# Side-chain chemistry at an antibody interface with a glycine cleavage regulator

This site on the regulatory protein for the glycine cleavage pathway, from Gammaproteobacteria, posed a mixed chemical problem. Nonpolar side chains lay among acids, amides and exposed loop backbone, so an antibody Fv had to cover greasy surface without stranding polar groups away from water. All structures and binding outcomes described here came from computation, not from experiment.

Target sequence: MLTMSMSRFFYGRGNWPGLRVEKLYAEYLLPVCSPLLLTGEKPLKTPEDLAKHTLLHDASRRDWQAYTRQLGLNHINVQQGPIFSHSAMVLQAAIHGQGIALANNVMAQSEIEAGRLVCPFNDVLVSKNAFYLVCP

Starting Fv: VH: QVQLKESGPGLVAPSQSLSITCTVSGFSLTRSNVHWVRQPPGKGLEWLGVILAEGVPVYNSALMSRVSISKDNSKSQVFLKMKSLQTDDTAMYYCARRRGGSLFSPDSGLYWGQGTSVTVSS VL: QAVVTQESALTTSPGETVTLTCRSSTGAITQYSRLNWVQEKPDHLFTGLIGGTSNRMPGVPARFSGSLIGDKAALTITGAQTEDEAIYFCALETVNRLVFGGGTKLTVL

Co-folded model of the target and the binder:
């Protein structure tokens, strides 16, 4: 729990009445996968192609449920695919071509820069949480 | 046809704020990302930030304490605001559009506005 | 953060083929990279040329082509013309952030 007597970096929705709040970083989730999934027999080229691939879940199925609902993709079965307890395991599974994941933009950046992951679609899932500087 | 046009104040005094409006046509702001870029005289391009189709702004980390990007989808307008201007903020300012969609989209390139000149001088 | 590197200047002649390159400090540029080639002409006029590594934008003359050479992106002008004298930037987009190269000044003599 952050003390309110000093400026702190805080993760949340930005609702801290009585404090000065300045948003530092936006958080959103983006689809990522191995480049190997973009070619071959079942290439992953559009969000509709998610039906042909394993969805990798980070902690719960909630994020894929929100993502597919936002895109109107009711035919995608978000009740299947492994759930991982740690975000690093999800990224590792995606790097090894085991499926497609929704990854935090901050965590995904280095893997995409290195070419170990690609982002096949521009559609993102917006988080209401972000990092803030909170000042008394 | 995709068009972007920047409109700004031209001349700004040091320590004051800048507001630039990018008015767009030929595409919807709900399906495209719009970037802000500037070019100081005689120098290269500096990315300031982007407003995503989904409404999320992302900023150059070196400038994020001074830059705010927002949009009004219904008016086809994107807004750049900067505070605490200094003389080295003198530049041409541009908005540029990138189409949303898949990695393999044929329209994946940048469409640029004509730019607007901003001079910061006392 | 990636650093994008381009030749600072190149000189060619009308009718010649010239190739500009672009490399990233963080890894190879591939067919899956969100790269862009952009032309700056006099009066600070910017025109997009290539989206991705090879997709020519509408209205761009066919003499401009994008490709990959090893780990680098390449912009080739086949049969350069005097009006192609300009500054050419490559831009690499990663997670919705753009990083521009320093630009290549192309002189056509």
């Amino acid at each position: 729990m952050l003390t309110m007597s000093m400026s702190r970096f805080f993760y949340g929705r930005g609702n801290w009445p009585g404090l000065r709040v300045e948003k530092l970083y936006a958080e959103y989730l983006l689809p990522v996968c191995s480049p190997l999934l973009l070619t071959g027999e079942k290439p992953l080229k559009t969000p509709e192609d998610l039906a042909k691939h394993t969805l990798l879940h980070d902690a719960s199925r909630r994020d894929w449920q929100a993502y597919t609902r936002q895109l109107g993709l009711n035919h995608i079965n978000v009740q299947q695919g492994p759930i991982f307890s740690h975000s690093a395991m999800v990224l590792q599974a995606a790097i090894h071509g085991q499926g497609i994941a929704l990854a935090n933009n901050v965590m995904a950046q280095s893997e995409i820069e290195a070419g170990r992951l690609v982002c096949p679609f521009n559609d993102v899932l917006v988080s209401k949480n972000a990092f803030y500087l909170v000042c008394p | 046809q995709v068009q972007l046009k920047e409109s700004g104040p031209g001349l700004v005094a040091p320590s004051q704020s800048l507001s630039i409006t990018c008015t767009v046509s030929g595409f919807s702001l709900t399906r495209s990302n719009v970037h802000w870029v500037r070019q100081p005289p005689g120098k290269g391009l500096e990315w300031l930030g982007v407003i995503l189709a989904e409404g999320v702004p992302v900023y150059n980390s070196a400038l994020m304490s001074r830059v705010s990007i927002s949009k009004d989808n219904s008016k086809s307008q994107v807004f750049l605001k900067m505070k605490s201007l200094q003389t080295d903020d003198t530049a041409m300012y541009y908005c540029a559009r990138r189409r949303g969609g898949s990695l393999f989209s044929p329209d994946s390139g940048l469409y640029w506005g004509q730019g607007t000149s901003v001079t910061v001088s006392s | 953060q990636a650093v994008v590197t381009q030749e600072s200047a190149l000189t060619t002649s009308p009718g010649e083929t010239v190739t500009l390159t672009c490399r990233s400090s963080t890894g190879a540029i591939t067919q899956y990279s969100r790269l862009n080639w952009v032309q700056e002409k006099p009066d600070h006029l910017f025109t997009g040329l290539i989206g991705g590594t090879s997709n020519r934008m509408p209205g761009v003359p066919a003499r401009f082509s994008g490709s990959l050479i090893g780990d680098k992106a390449a912009l080739t002008i086949t049969g350069a013309q005097t009006e192609d004298e300009a500054i050419y930037f490559c831009a690499l987009e990663t997670v919705n952030r753009l990083v521009f190269g320093g630009g290549t000044k192309l002189t056509v003599l």

Binder residues carry the prefix H: (heavy chain) or L: (light chain), and target residues have none. Numbering is sequential along each chain. Each trial was built on and compared with the best design so far, called the reference.

## CDR-H2 and the light-chain rim

Trial 1 combined H:E54H and H:G100S. The glutamate lay against V124 and V126 and hydrogen-bonded to the V124 backbone, close to the like charge of D123, while the glycine grazed N122. Computed binding went down sharply. The histidine kept only the V124 packing, the serine brushed N122 and D123, and L:T94 left I112. The glutamate's contacts may have outweighed its charge repulsion, although the serine could also have been responsible.

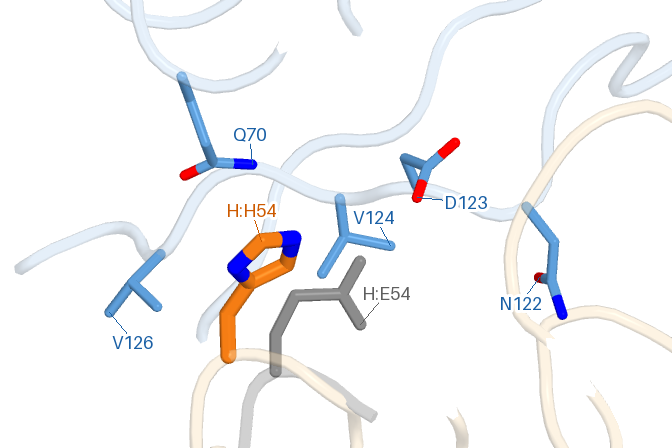
H:E54H near target D123, V124 and V126, with the old side chain gray, the new one orange and target residues blue. Each close-up shows one of several predicted models, with close polar atoms joined by dashes; only those that persist from model to model count as bonds in the text.

Trial 2 made L:R97G in CDR-L3, where the arginine had only marginal contact with Q109. The mutation sent computed binding far down, and the variant could not be placed reliably on the target. So small a contact did not explain this, but glycine may have loosened the loop.

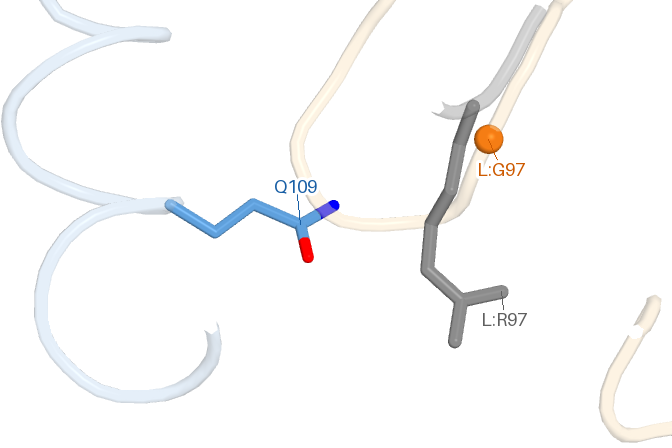
L:R97G near target Q109, with the variant overlaid on the reference pose.

In trial 3, L:T26K replaced a CDR-L1 threonine that rested against E113 and hydrogen-bonded to its backbone. Computed binding held about level, and the mutation was not adopted. Lysine kept the packing without the hydrogen bond, a loss perhaps offset by general attraction to the acidic E113.

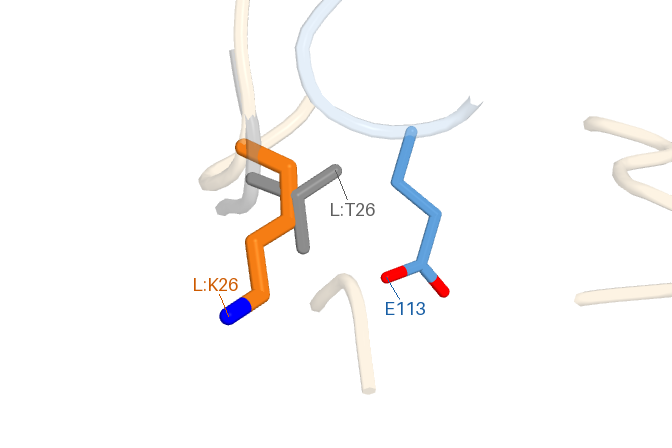
L:T26K beside target E113.

## Around target Y28 and L38

Trial 4 paired H:V58I in CDR-H2 with H:F104Y in CDR-H3. The valine just reached Y28, and the phenylalanine lay against L38 and K45. Computed binding went down. Isoleucine met Y28 more fully, while tyrosine kept L38 and exchanged K45 for P120. Meanwhile H:L103 lost its P120 packing, L:T94 lost I112, and hydrogen bonds around N122 rearranged. These shifts may have cost more than the new packing gained, but neither mutation was isolated.

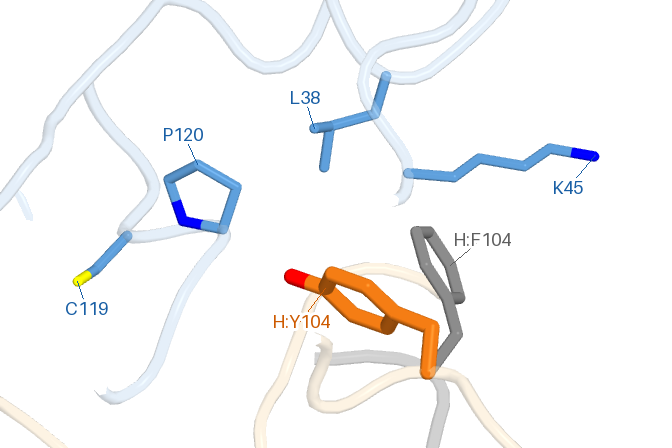
H:F104Y among target L38, K45 and P120.

Trial 5 tested L:N96D, at a CDR-L3 asparagine that hydrogen-bonded to Y28. Relative to the reference, computed binding went down. Aspartate retained that bond and added packing against Y28, but L:V95 lost its backbone hydrogen bond to Y28 and L:T94 lost I112. The cost of partly burying a negative charge was a plausible cause.

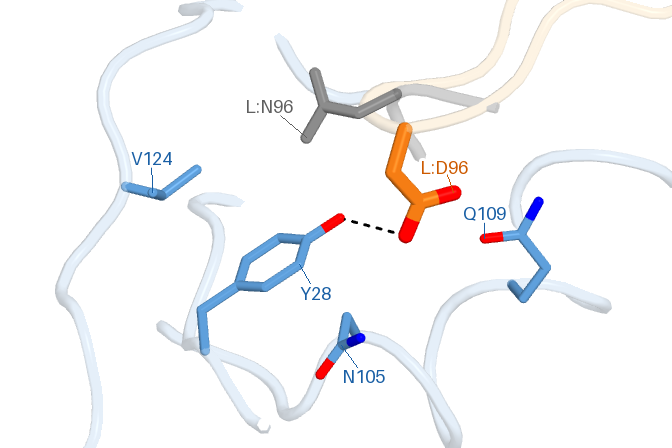
L:N96D near target Y28, N105 and Q109.

Trial 6 combined L:T26K with L:N96H, replacing the threonine bonded to the E113 backbone and the asparagine bonded to Y28. Computed binding went up, and both mutations entered the reference. Lysine again simply rested against E113. Histidine both hydrogen-bonded to Y28 and lay against it, and H:V56 and H:V58 closed in on the same tyrosine. Because L:T26K alone had changed little, the histidine probably supplied the gain, offering a polar ring without aspartate's negative charge.

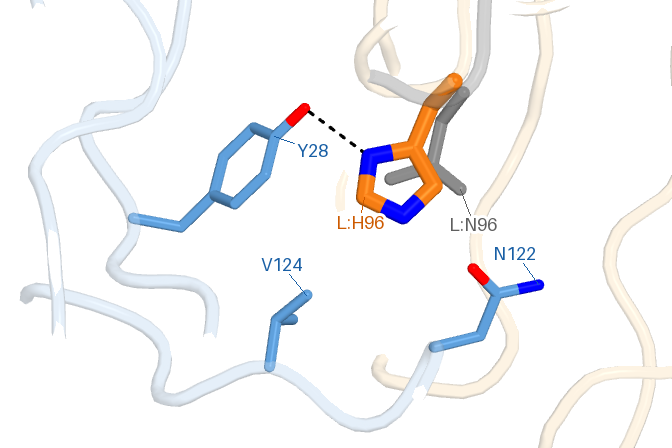
L:N96H near target Y28, N122 and V124.

## Along the target loop from C119 to V126

Trial 7 joined H:F104Y to L:R34L. The phenylalanine contacted L38 and K45, and the CDR-L1 arginine hydrogen-bonded to N122 and the C119 backbone. Computed binding was essentially unchanged, so the reference stood. Tyrosine kept only L38, leucine made no lasting target contact, and L:V95 lost I112. Compensation may have come from H:N33, which gained a hydrogen bond to N122, and from H:L103, which settled against F121 and N122.

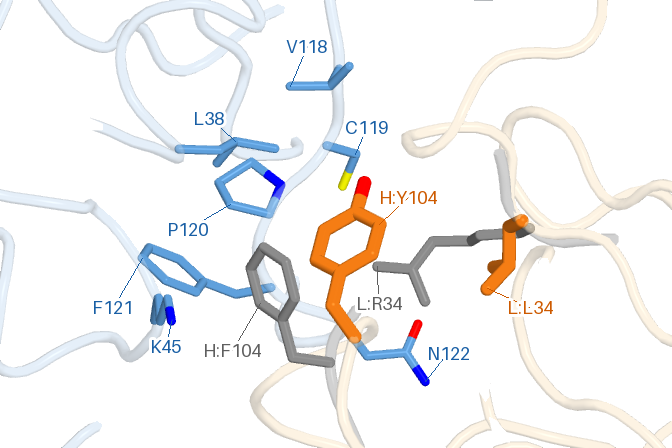
H:F104Y and L:R34L with target L38, K45, C119 and N122.

Trial 8 introduced H:Y59Q and H:G101H. The tyrosine had no persistent target contact, whereas the glycine shared a backbone-to-backbone hydrogen bond with N122. There was little movement in computed binding, and neither mutation was kept. Glutamine likewise stayed off the target, and histidine only skimmed N122. A new contact between H:F104 and L44 possibly balanced the lost bond.

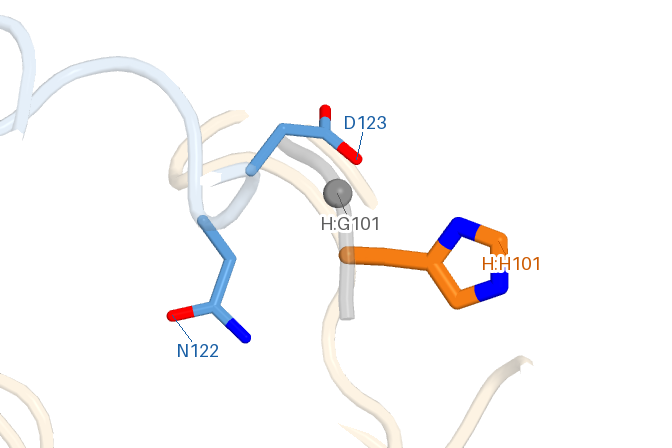
H:G101H beside target N122 and D123.

In trial 9, H:L52Y replaced a CDR-H2 leucine that sat against Y28. Computed binding went down steeply. The new tyrosine contacted V124 instead, and H:E54 left V126 to press against the like-charged D123. Packing against I112 and E113 was also lost, at L:T94 and L:K26. Despite some added contacts along the target loop, the larger ring apparently did not fit beside Y28 and shifted the interface.

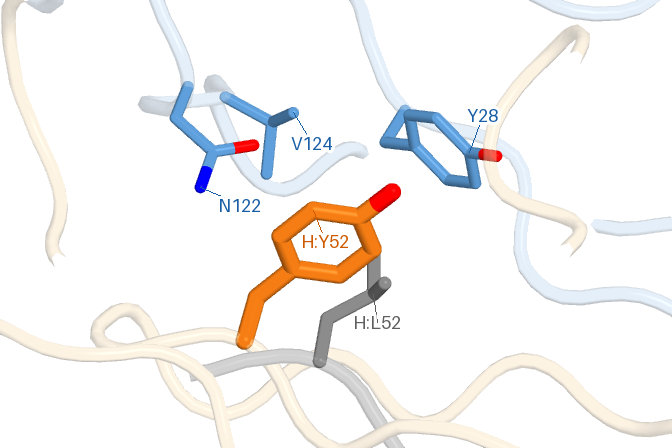
H:L52Y among target Y28, N122 and V124.

## The patch formed by target P35, L38 and K45

Trial 10 made H:F104L, at the phenylalanine lying against L38 and K45. Computed binding went up, and this variant became the reference. Leucine preserved both contacts and neighbouring H:L103 gained V118, although L:R34 lost its hydrogen bond to the C119 backbone. A smaller nonpolar side chain may have let CDR-H3 seat more comfortably while covering the same surface.

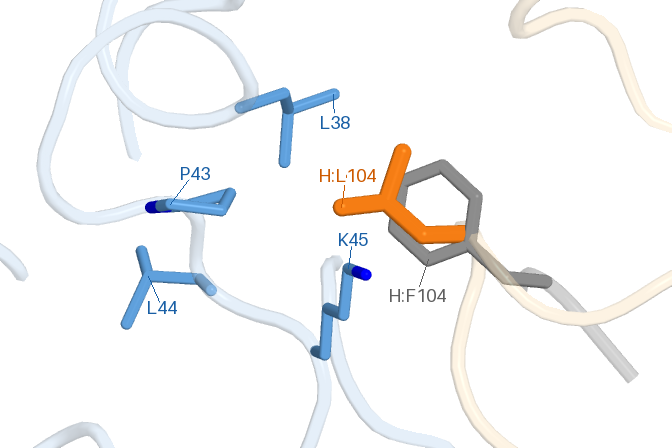
H:F104L near target L38, L44 and K45.

Trial 11 tested L:Y32I in CDR-L1, where the tyrosine covered P35 and L38 on a target helix. With this mutation, computed binding went down. Isoleucine kept P35 and reached V118 but lost L38, while L:R34 regained its C119 bond. A short branched chain seemed unable to span the helix surface as the ring had.

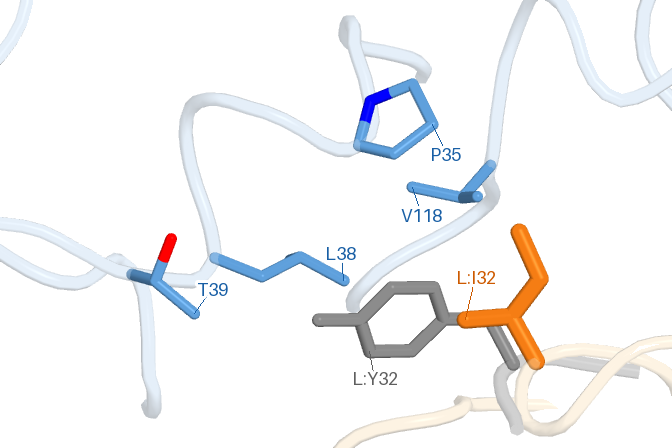
L:Y32I against target P35, L38 and V118.

Trial 12 introduced H:S102N, at a CDR-H3 serine that hydrogen-bonded to the K45 backbone. Computed binding stayed about the same, and serine was retained. Asparagine kept that bond, added one to the N122 backbone and contacted F121, while H:L103 gained L38 and C119. However, H:G101 lost its backbone bond to N122, suggesting an exchange of interactions with no net benefit.

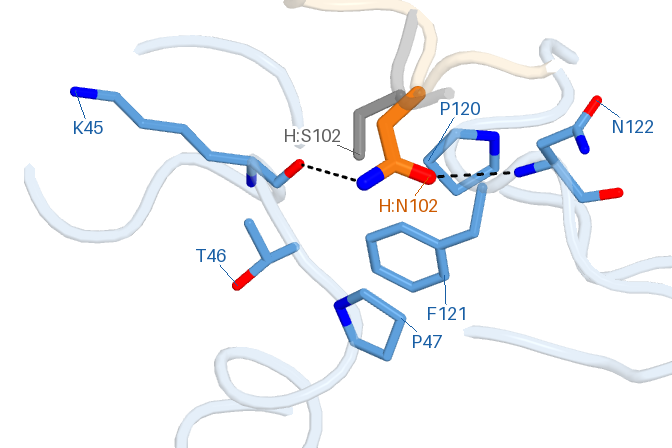
H:S102N among target K45, F121 and N122.

In trial 13, L:Y32H replaced the tyrosine covering P35 and L38. Computed binding went down. Histidine held L38 but not P35. In CDR-H3, H:S102 lost its bond to K45, and H:L103 lost both V118 and its backbone bond to P120, although H:R99 and L:R34 gained hydrogen bonds. The smaller, more polar ring was probably a poorer cover for this nonpolar patch.

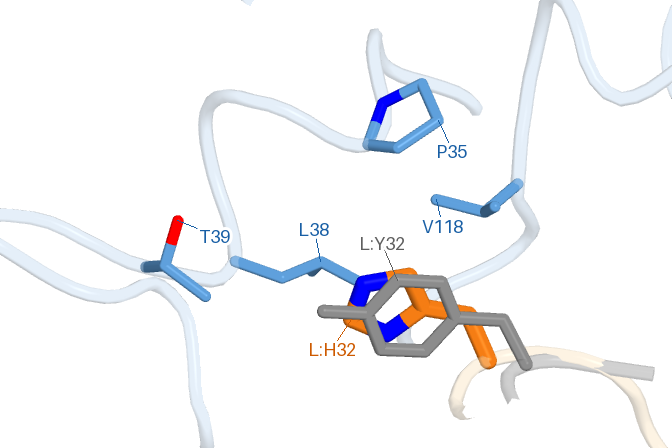
L:Y32H near target P35, L38 and V118.

Trial 14 combined L:Y32S with L:T94V. The tyrosine spanned P35 and L38, while the CDR-L3 threonine lay against I112 and E113 and bonded to Q109 through its backbone. For the pair, computed binding went down. Serine contacted only V118, and valine kept the threonine's packing without the bond. H:L103 lost V118 and H:L104 lost L38, while L:A2 gained a backbone bond to E113. Loss of the tyrosine was a likely cause, given its other replacements, but valine may have contributed.

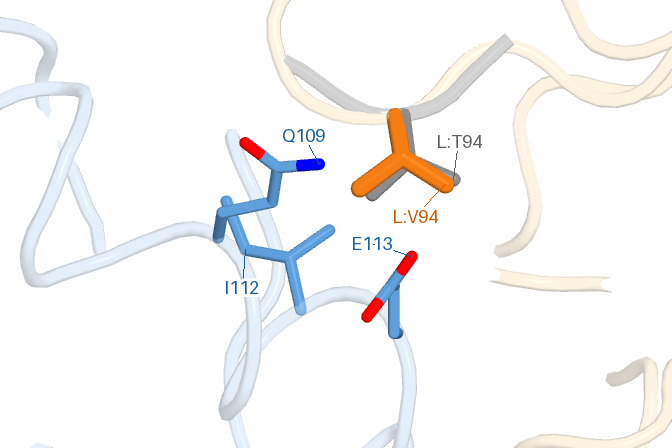
L:T94V beside target Q109, I112 and E113.

## The tips of CDR-L3 and CDR-H3

Trial 15 made L:V95A, shortening a valine that touched L30, N105, Q109 and I112. Computed binding hardly moved, and the reference kept valine. Of those partners alanine retained only Q109, but its backbone hydrogen-bonded to Y28. That bond, with new ones from L:A2 to E113 and L:R97 to Q109, may have made up for the lost packing.

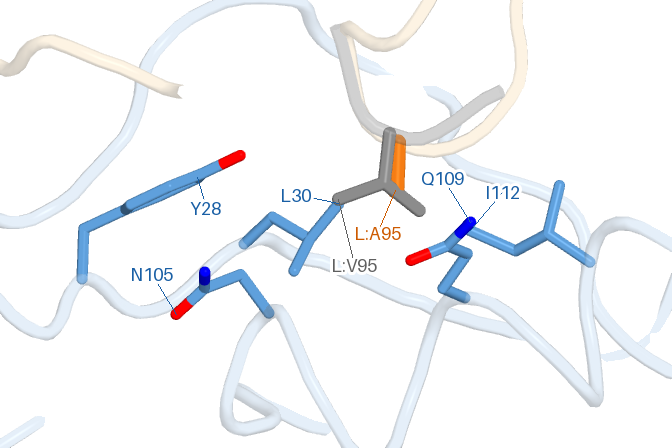
L:V95A among target Y28, L30, N105, Q109 and I112.

Trial 16 paired H:G100Q with H:L103W. The glycine grazed N122, while the leucine lay against V118 and P120 and shared a backbone hydrogen bond with P120. Computed binding went down by a wide margin. Glutamine bonded to the N122 backbone and contacted N122 and D123, but tryptophan scarcely reached C119 and P120, and H:L104 lost L38 and K45. Hydrogen bonds gained elsewhere did not compensate. The bulky indole plausibly unseated the loop, though losing glycine's flexibility could also have mattered.

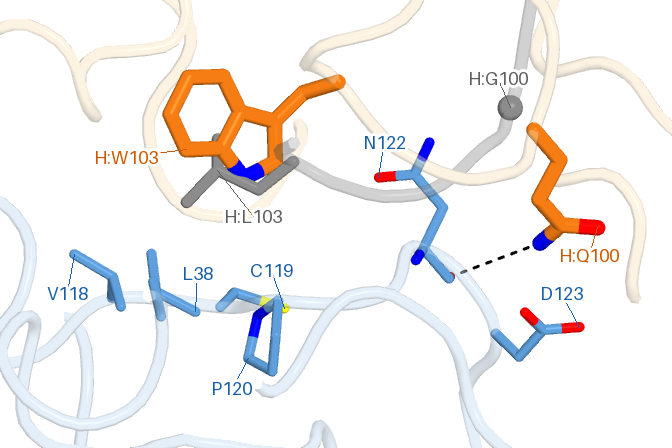
H:L103W and H:G100Q with target V118, P120, N122 and D123.

## The interface as a whole

The best design was that of trial 10, which carried L:T26K, L:N96H and H:F104L. Its computed binding was up on the starting Fv, and its interface was predicted with confidence.

Final Fv: VH: QVQLKESGPGLVAPSQSLSITCTVSGFSLTRSNVHWVRQPPGKGLEWLGVILAEGVPVYNSALMSRVSISKDNSKSQVFLKMKSLQTDDTAMYYCARRRGGSLLSPDSGLYWGQGTSVTVSS VL: QAVVTQESALTTSPGETVTLTCRSSKGAITQYSRLNWVQEKPDHLFTGLIGGTSNRMPGVPARFSGSLIGDKAALTITGAQTEDEAIYFCALETVHRLVFGGGTKLTVL

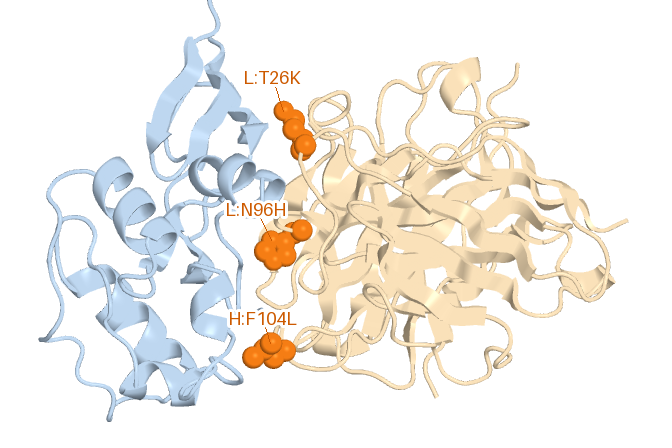
The final complex, with the target pale blue, the binder pale orange and side chains that differ from the start as orange spheres.

The predictions favored surrounding target Y28 with a hydrogen-bonding histidine at L:96 and compact nonpolar side chains at H:52, H:56 and H:58. Over P35 and L38 they favored tyrosine at L:32, the only residue tried there that spanned both. Leucines at H:103 and H:104 suited the adjoining surface of V118, P120, L38 and K45. There was more latitude at L:26, L:34, L:95, H:59, H:101 and H:102, and extra contacts alone did not ensure higher computed binding.

The predictions argued against tyrosine at H:52, aspartate at L:96, smaller residues at L:32 and glycine at L:97. Less certainly, because these mutations came in pairs, they favored keeping glutamate at H:54 and glycine at H:100, and avoiding tryptophan at H:103.